Nanobody mutations against an HTH crp-type domain-containing protein

The target is an HTH crp-type domain-containing protein from Vibrionaceae: MLKNEFRVAKLLLLVSRLNGMPNELNPILYTQDKLAHLSRCTRQTLSRSLQQLAKEGMIEIGYRRIDIINERKLNTFISEGLAR

The starting nanobody, numbered sequentially rather than by an antibody scheme, is: EVQLLESGGGEVQPGGSLRLSCAASGSTFDLDVTSWYRQAPGKQREWVSTIILGVEPKYAESVKGRFTISRDNAKNTLYLQMSSLRAEDTAVYYCARLFLDESRGGDIDLYWGQGTLVTVKP

This is the structural model for those sequences.
């Protein structure tokens, strides 16, 4: 079973790449309610997962937007979730 | 197991129109994020369009004004309406959709169809 933080991290990476040119990361402009729905977790769980990813320096949470600021660290985090 | 099937490809004259469809089977849950990509012979796969429920659709500059992406939620089917087709639009077109893969413990991944060929003849 995958941790919610892994699912959230993978969702952010995948969605950021679906809205533009290959090899580019695009801002994530969805509400936290929408992200919780897409990752199949509660809004409370999503908020905790986002805060953890931001604390680790992988993302930046802004007003109505999320940016991936360290793609390599985010990819490593996702890969470690697969090893479990 | 999730399978995506594209259809609607074929041969058309320049300026013609086609509508591509992408139907999903074997899925118990479908995420609201769907994209079209294309790959011309000898070239890298390139992004065409993305639709996410509740968000305005986005298009690559090369297809803006000519292609329209849409989704029929009742049929769980994605469409790409293509018009004013040009020779440069010749490619295999792939749909990609986000699914939660229950067989892998709820992993979220991007699934691809096998593609449908669009040929715009001179």

Every structure and every effect on binding described here is a computer prediction, not a measurement.

1. Q: The binder's Lys58, in CDR2, grazes target Asn19, while its Asp107, in CDR3, touches target Leu2 and forms a salt bridge with Lys10. K58R with D107M: keep or toss? A: Keep; predicted binding improves on the start, and this variant becomes the incumbent. Arg58 hydrogen-bonds to target Asn19, and Met107 lies against target Leu2 and Leu82. The new hydrogen bond, the added hydrophobic contact or both may outweigh the lost salt bridge.

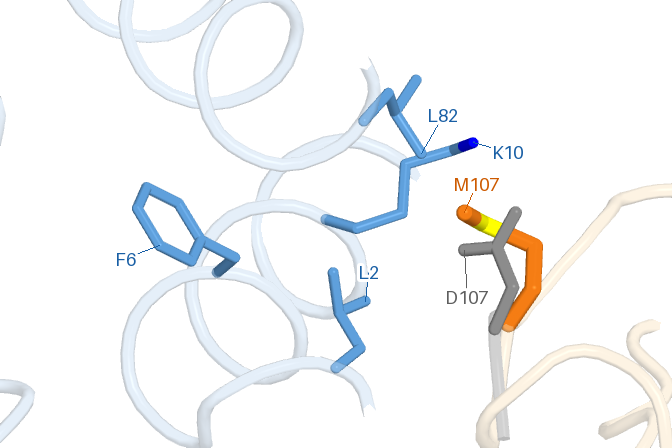
D107M beside target Leu2, Phe6, Lys10 and Leu82, with the old side chain gray, the new one orange and target residues blue. In every panel, a dashed line is a polar contact in that particular model; some don't hold up in repeat predictions, and the text doesn't count them.

2. Q: Val33, in the binder's CDR1, rests against target Leu38. Does V33K weaken the interaction? A: Yes, the predicted interaction is far weaker, so valine stays. The variant cannot be placed reliably on the target. A long, charged side chain probably suits this hydrophobic spot poorly, since burying a charge without a partner is costly.

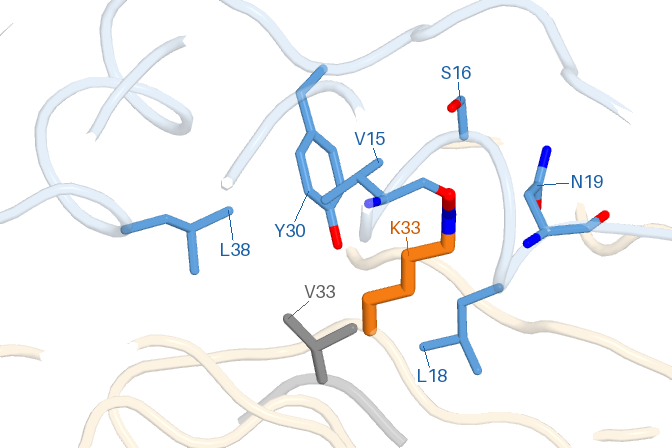
V33K with target Val15, Leu18, Tyr30 and Leu38.

3. Q: In the incumbent, CDR3 Asp109 forms a salt bridge with target Lys10. What does D109W do to complex formation? A: Complex formation is predicted to be favoured, and the mutation is carried forward. Trp109 meets target Leu82, and nearby binder residues Leu100 and Gly106 pick up contacts with target Arg7. The gain may come from covering the leucine or from a resettling of the loop.

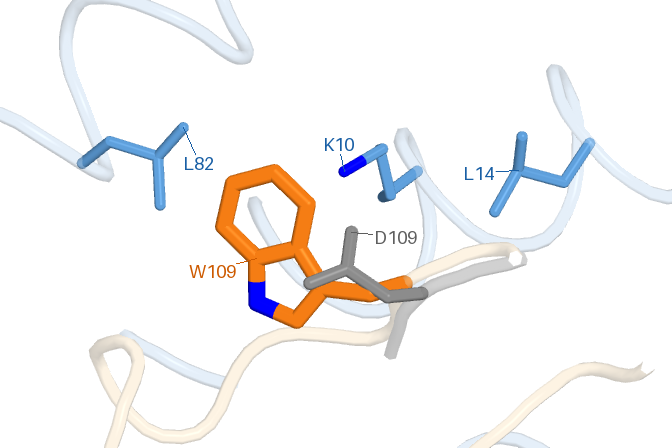
D109W with target Lys10, Leu14 and Leu82.

4. Q: CDR2 Val55 touches target Tyr30, and CDR3 Leu100 lies against target Arg7 and Arg40. Does a variant with V55E and L100Y retain, exceed or fall short of the incumbent's binding? A: It is predicted to fall short and is set aside. Both new side chains keep the old partners, and binder Met107 adds a contact with target Arg7, so the contacts do not explain the decline.

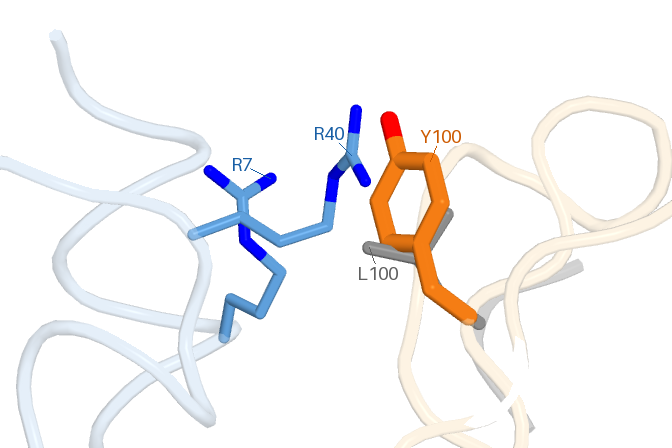
L100Y with target Arg7 and Arg40.

5. Q: CDR1 Ser35 touches target Leu18 and hydrogen-bonds to its backbone, while CDR2 Ile52 leans on target Tyr30. Were the binder to carry S35L and I52F, how would it fare? A: Likely far worse than the incumbent, so neither is kept. No trustworthy model of the complex emerges. Both mutations add bulk, making crowding plausible, but either could be responsible.

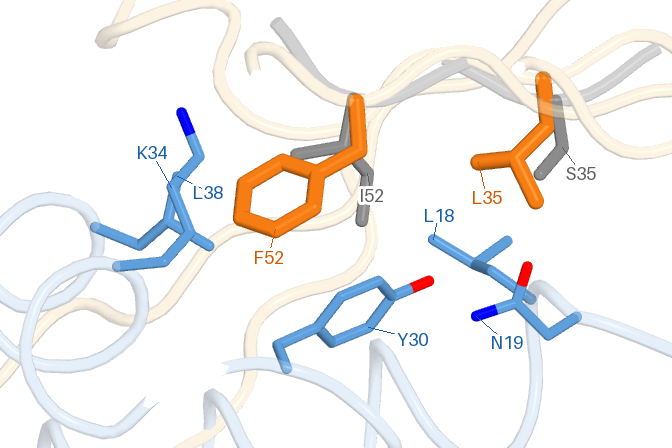
S35L and I52F laid onto the earlier design's pose, with target Leu18, Asn19, Tyr30, Lys34 and Leu38.

6. Q: CDR1 Leu31 contacts target Leu38; CDR2 Thr50 touches target Asn19 and hydrogen-bonds to the backbone of Leu18. Is L31Y with T50Y harmful or helpful to the complex? A: Very harmful, by prediction, and the incumbent stands. Tyr31 finds no stable partner. Tyr50 touches target Asn19 and hydrogen-bonds to Tyr30, but gives up the backbone bond, and binder Arg58 no longer nestles against Asn19. One or both rings may be too large for these sites.

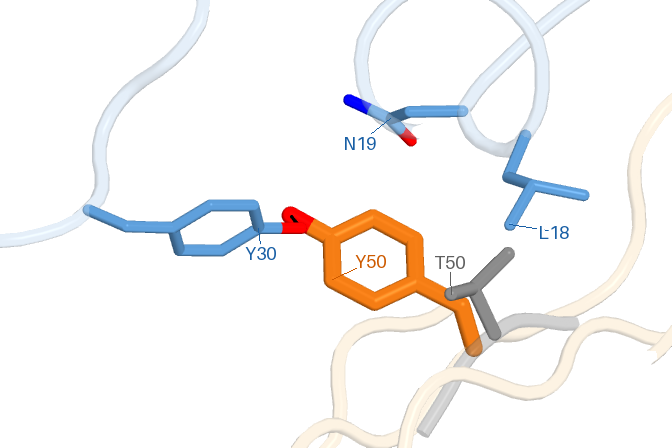
T50Y with target Leu18, Asn19 and Tyr30.

7. Q: The binder's Leu31 thus still sits against target Leu38. L31V: keep or toss? A: Keep; computed binding improves, and Val31 joins the incumbent. It touches the same leucine, so the contacts offer no explanation. Perhaps a shorter, less flexible hydrophobic side chain makes that contact more easily.

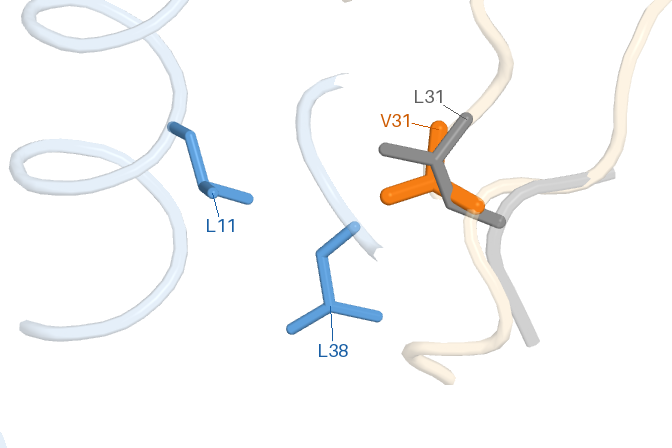
L31V with target Leu11 and Leu38.

8. Q: In CDR3, Leu98 contacts Leu14 and Leu18 on a target helix, and the backbone of Gly106 hydrogen-bonds to target Arg7. Does L98W with G106K weaken the interaction? A: Yes, it is predicted to weaken greatly, and both mutations are dropped. The binder's placement becomes uncertain. Tryptophan may not fit against the helix, or the loop may need glycine's flexibility; a lysine near target Arg7 could also be repelled.

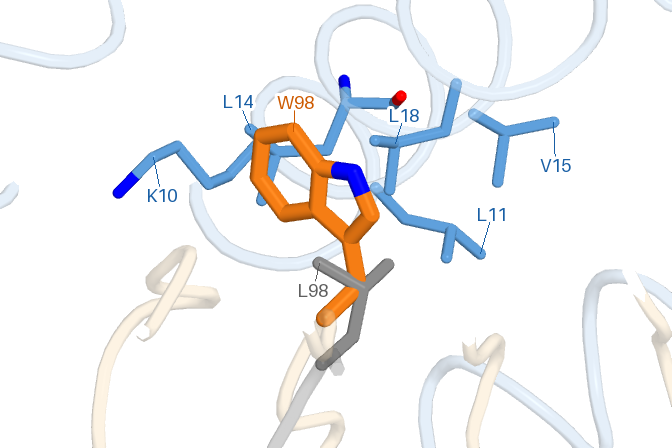
L98W laid onto the earlier design's pose, with target Leu11, Leu14, Val15 and Leu18.

9. Q: Binder Leu98 still spans target Leu14 and Leu18. Does the L98V variant retain, exceed or fall short of the incumbent's binding? A: Its modelled binding falls short, so leucine remains. Val98 touches target Leu14 but no longer reaches Leu18, which suggests that the shorter side chain leaves some of this hydrophobic surface uncovered.

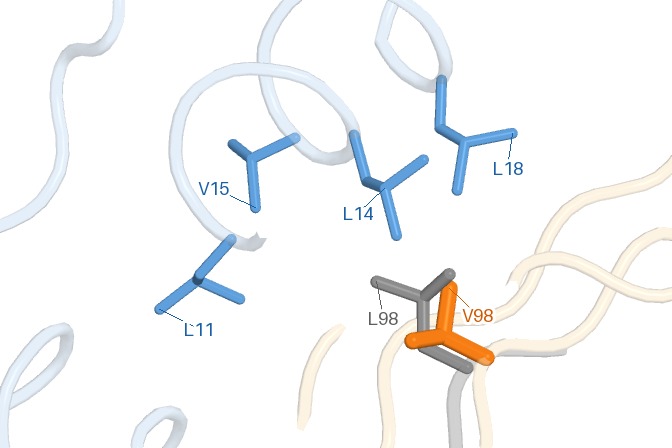
L98V with target Leu11, Leu14, Val15 and Leu18.

10. Q: Binder Ser35 hydrogen-bonds to the backbone of target Leu18, and binder Ile52 touches target Tyr30. What do S35F and I52V do to complex formation? A: It is predicted to be favoured, and the pair enters the incumbent. Phe35 covers target Leu18 and Asn19, while Val52 meets target Tyr30, Lys34 and Leu38. The binder's framework Tyr37 now bonds to the Leu18 backbone, its Thr50 switches to Asn19, and its Leu98 lets go of Leu18. Compared with trial 5, this suggests that bulk at 35 works when it is aromatic, or when position 52 is small.

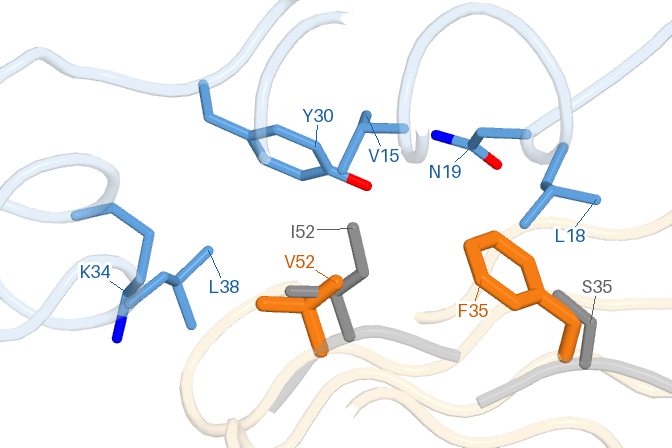
S35F and I52V with target Leu18, Asn19, Tyr30, Lys34 and Leu38.

11. Q: Binder Val55 now touches target Tyr30 and Lys34, and binder Leu100 still meets target Arg7 and Arg40. Were this incumbent to carry V55E and L100Y, how would it fare? A: Likely worse, as in trial 4, and the pair is not adopted. Glu55 keeps the same partners, and Tyr100 hydrogen-bonds to the target backbone at Leu38, Ser39 and Arg40. However, binder Gly106 and Ile108 lose target Arg7, and binder Asp30 loses its backbone bond to Arg40. Those losses may cost more than the new bonds return.

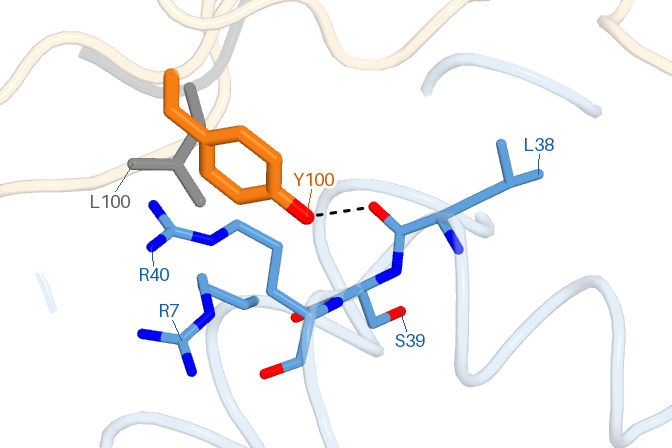
L100Y with target Arg7, Leu38, Ser39 and Arg40.

12. Q: In CDR2, the backbone of Leu53 hydrogen-bonds to target Lys34, which Gly54 only brushes; in CDR3, the backbone of Gly106 bonds to target Arg7. Is the combination of L53E, G54D and G106I harmful or helpful? A: It is predicted to be severely harmful and is discarded. Both acids form salt bridges with target Lys34, and Glu53 also bonds to target His37, but Ile106 scarcely reaches Arg7. Salt bridges at a surface often yield little, and replacing either glycine may strain its loop.

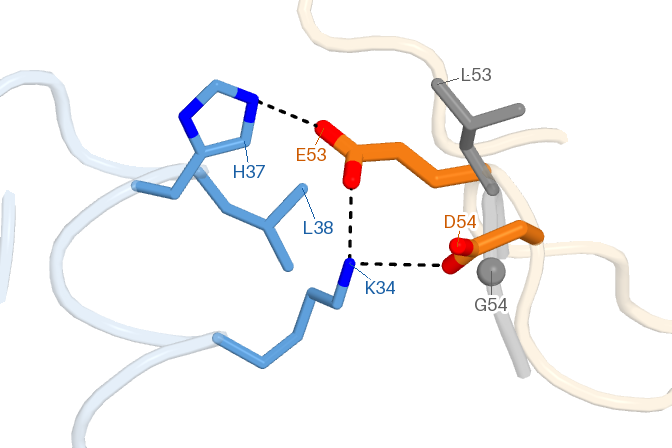
L53E and G54D with target Lys34, His37 and Leu38.

13. Q: Binder Val55 contacts target Tyr30 and Lys34, Leu100 contacts target Arg7 and Arg40, and Trp109 contacts target Leu82. V55E, L100Y and W109E together: keep or toss? A: Keep; predicted binding improves, giving a new incumbent. Glu55 holds the same partners, Tyr100 lies against target Leu38 and Arg40 and bonds to the Leu38 backbone, and Glu109 forms a salt bridge with target Lys10. Binder Glu102 also pairs with target Arg40. Only W109E separates this variant from trial 11, so it makes the difference in this setting. Aspartate at 109 also paired with Lys10 yet lost to tryptophan, so glutamate's longer reach or its changed surroundings probably matter beyond charge alone.

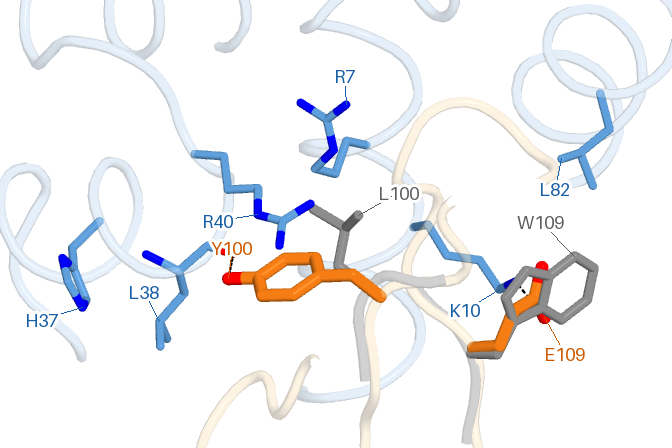
L100Y and W109E with target Arg7, Lys10, Leu38, Arg40 and Leu82.

14. Q: Binder Phe35 covers target Leu18 and Asn19, and binder Tyr100 engages target Leu38 and Arg40. Does restoring the starting residues, with F35S and Y100L, weaken the interaction? A: Yes, the modelled interaction weakens sharply, and both rings stay. Ser35 regains its bond to the target Leu18 backbone while binder Tyr37 loses its own, and Leu100 touches only target Arg40. Reduced coverage of the target's leucines is a likely cause, though the two reversions cannot be separated.

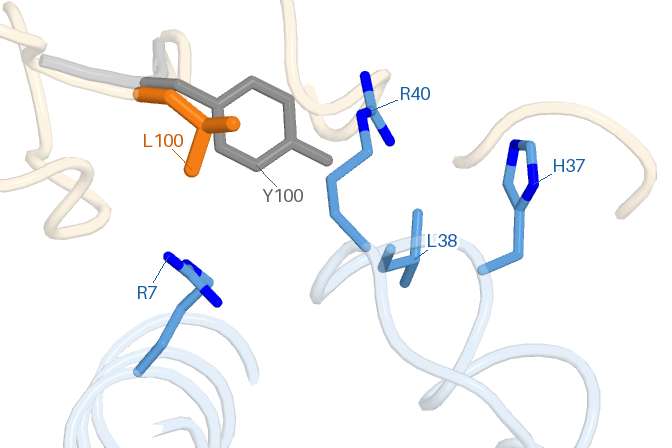
Y100L with target Arg7, His37, Leu38 and Arg40.

15. Q: Binder Phe35 remains on target Leu18 and Asn19, while binder Met107 sits among target Leu2, Phe6, Lys10 and Leu82. What do F35I and M107W do to complex formation? A: It is predicted to be strongly disfavoured, leaving the incumbent unchanged. Trp107 keeps methionine's partners and adds target Ile78, but Ile35 touches only target Leu18. Binder Tyr37 loses its hold on Leu18, and binder Val31 leaves target Leu38. Disruption around position 35 may be responsible, although the bulky tryptophan could also shift the binder.

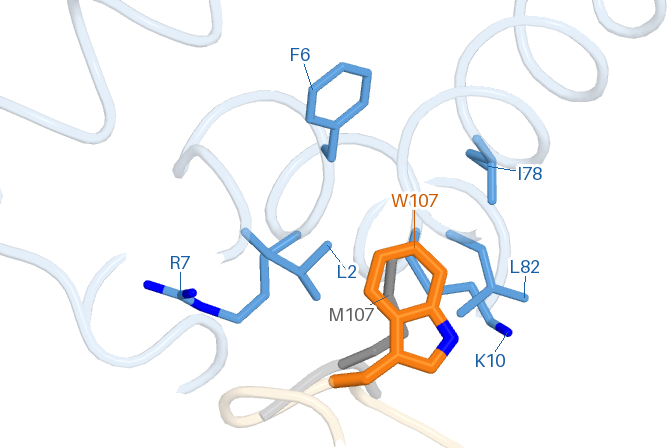
M107W with target Leu2, Phe6, Lys10, Ile78 and Leu82.

16. Q: CDR3 Leu110 rests on target Leu14 and Leu18. Does the L110W variant retain, exceed or fall short of the incumbent's binding? A: It is predicted to fall far short, so leucine is kept. There is no dependable structure from which to read new contacts. The large indole ring probably lacks room where leucine fits against the helix.

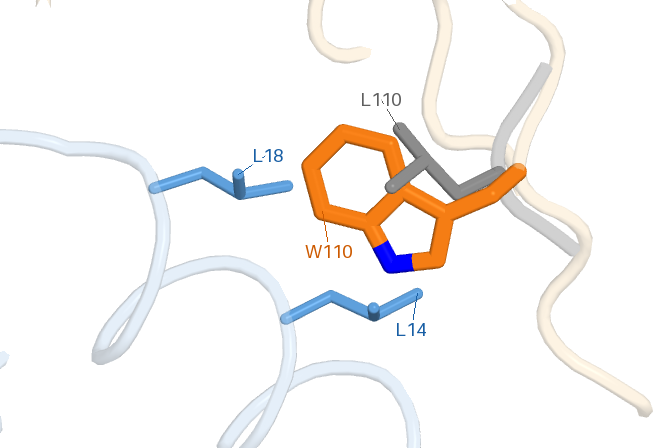
L110W laid onto the earlier design's pose, with target Leu14 and Leu18.

The best design overall comes from trial 13. It has a confidently modelled interface and is predicted to bind far better than the start, from which it differs by L31V, S35F, I52V, V55E, K58R, L100Y, D107M and D109E. Its sequence is: EVQLLESGGGEVQPGGSLRLSCAASGSTFDVDVTFWYRQAPGKQREWVSTIVLGEEPRYAESVKGRFTISRDNAKNTLYLQMSSLRAEDTAVYYCARLFYDESRGGMIELYWGQGTLVTVKP

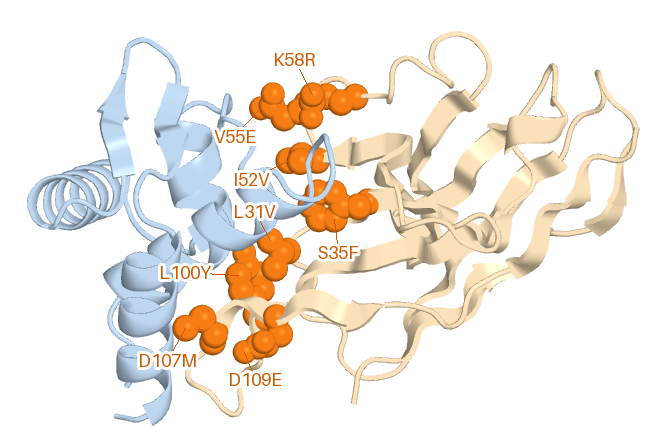
The whole final complex, with the target pale blue, the binder pale orange and side chains that differ from the start as orange spheres.

What, then, does this target want from a binder? The predictions favour closely fitted hydrophobic cover for its Leu11, Leu14, Leu18 and Leu38. The binder supplies this with valines at 31 and 33, leucines at 98 and 110, and isoleucine at 108. Phenylalanine at 35 is favoured alongside valine at 52, which touches target Tyr30, although neither is tested alone. Met107, adopted together with Arg58, covers the patch formed by target Leu2, Phe6 and Leu82.

Around this core, the predictions favour well-placed polar partners. Binder Tyr37, Thr50 and Arg58 hydrogen-bond to the target at Leu18 and Asn19, while binder Glu102 and Glu109 pair with target Arg40 and Lys10, respectively. Glycines at 105 and 106 offer their backbone to target Arg7. The binder's Glu55 and Tyr100 come out ahead only in the company of Glu109.

The predictions argue against lysine at binder position 33, tryptophan at 110 and shortening Leu98 to valine. Less certainly, because the mutations come in groups, they discourage large rings at 31, 50, 52, 98 and 107, and replacing Gly54 or Gly106. Extra salt bridges and hydrogen bonds do not by themselves ensure better predicted binding, so each should be weighed against the contacts it displaces.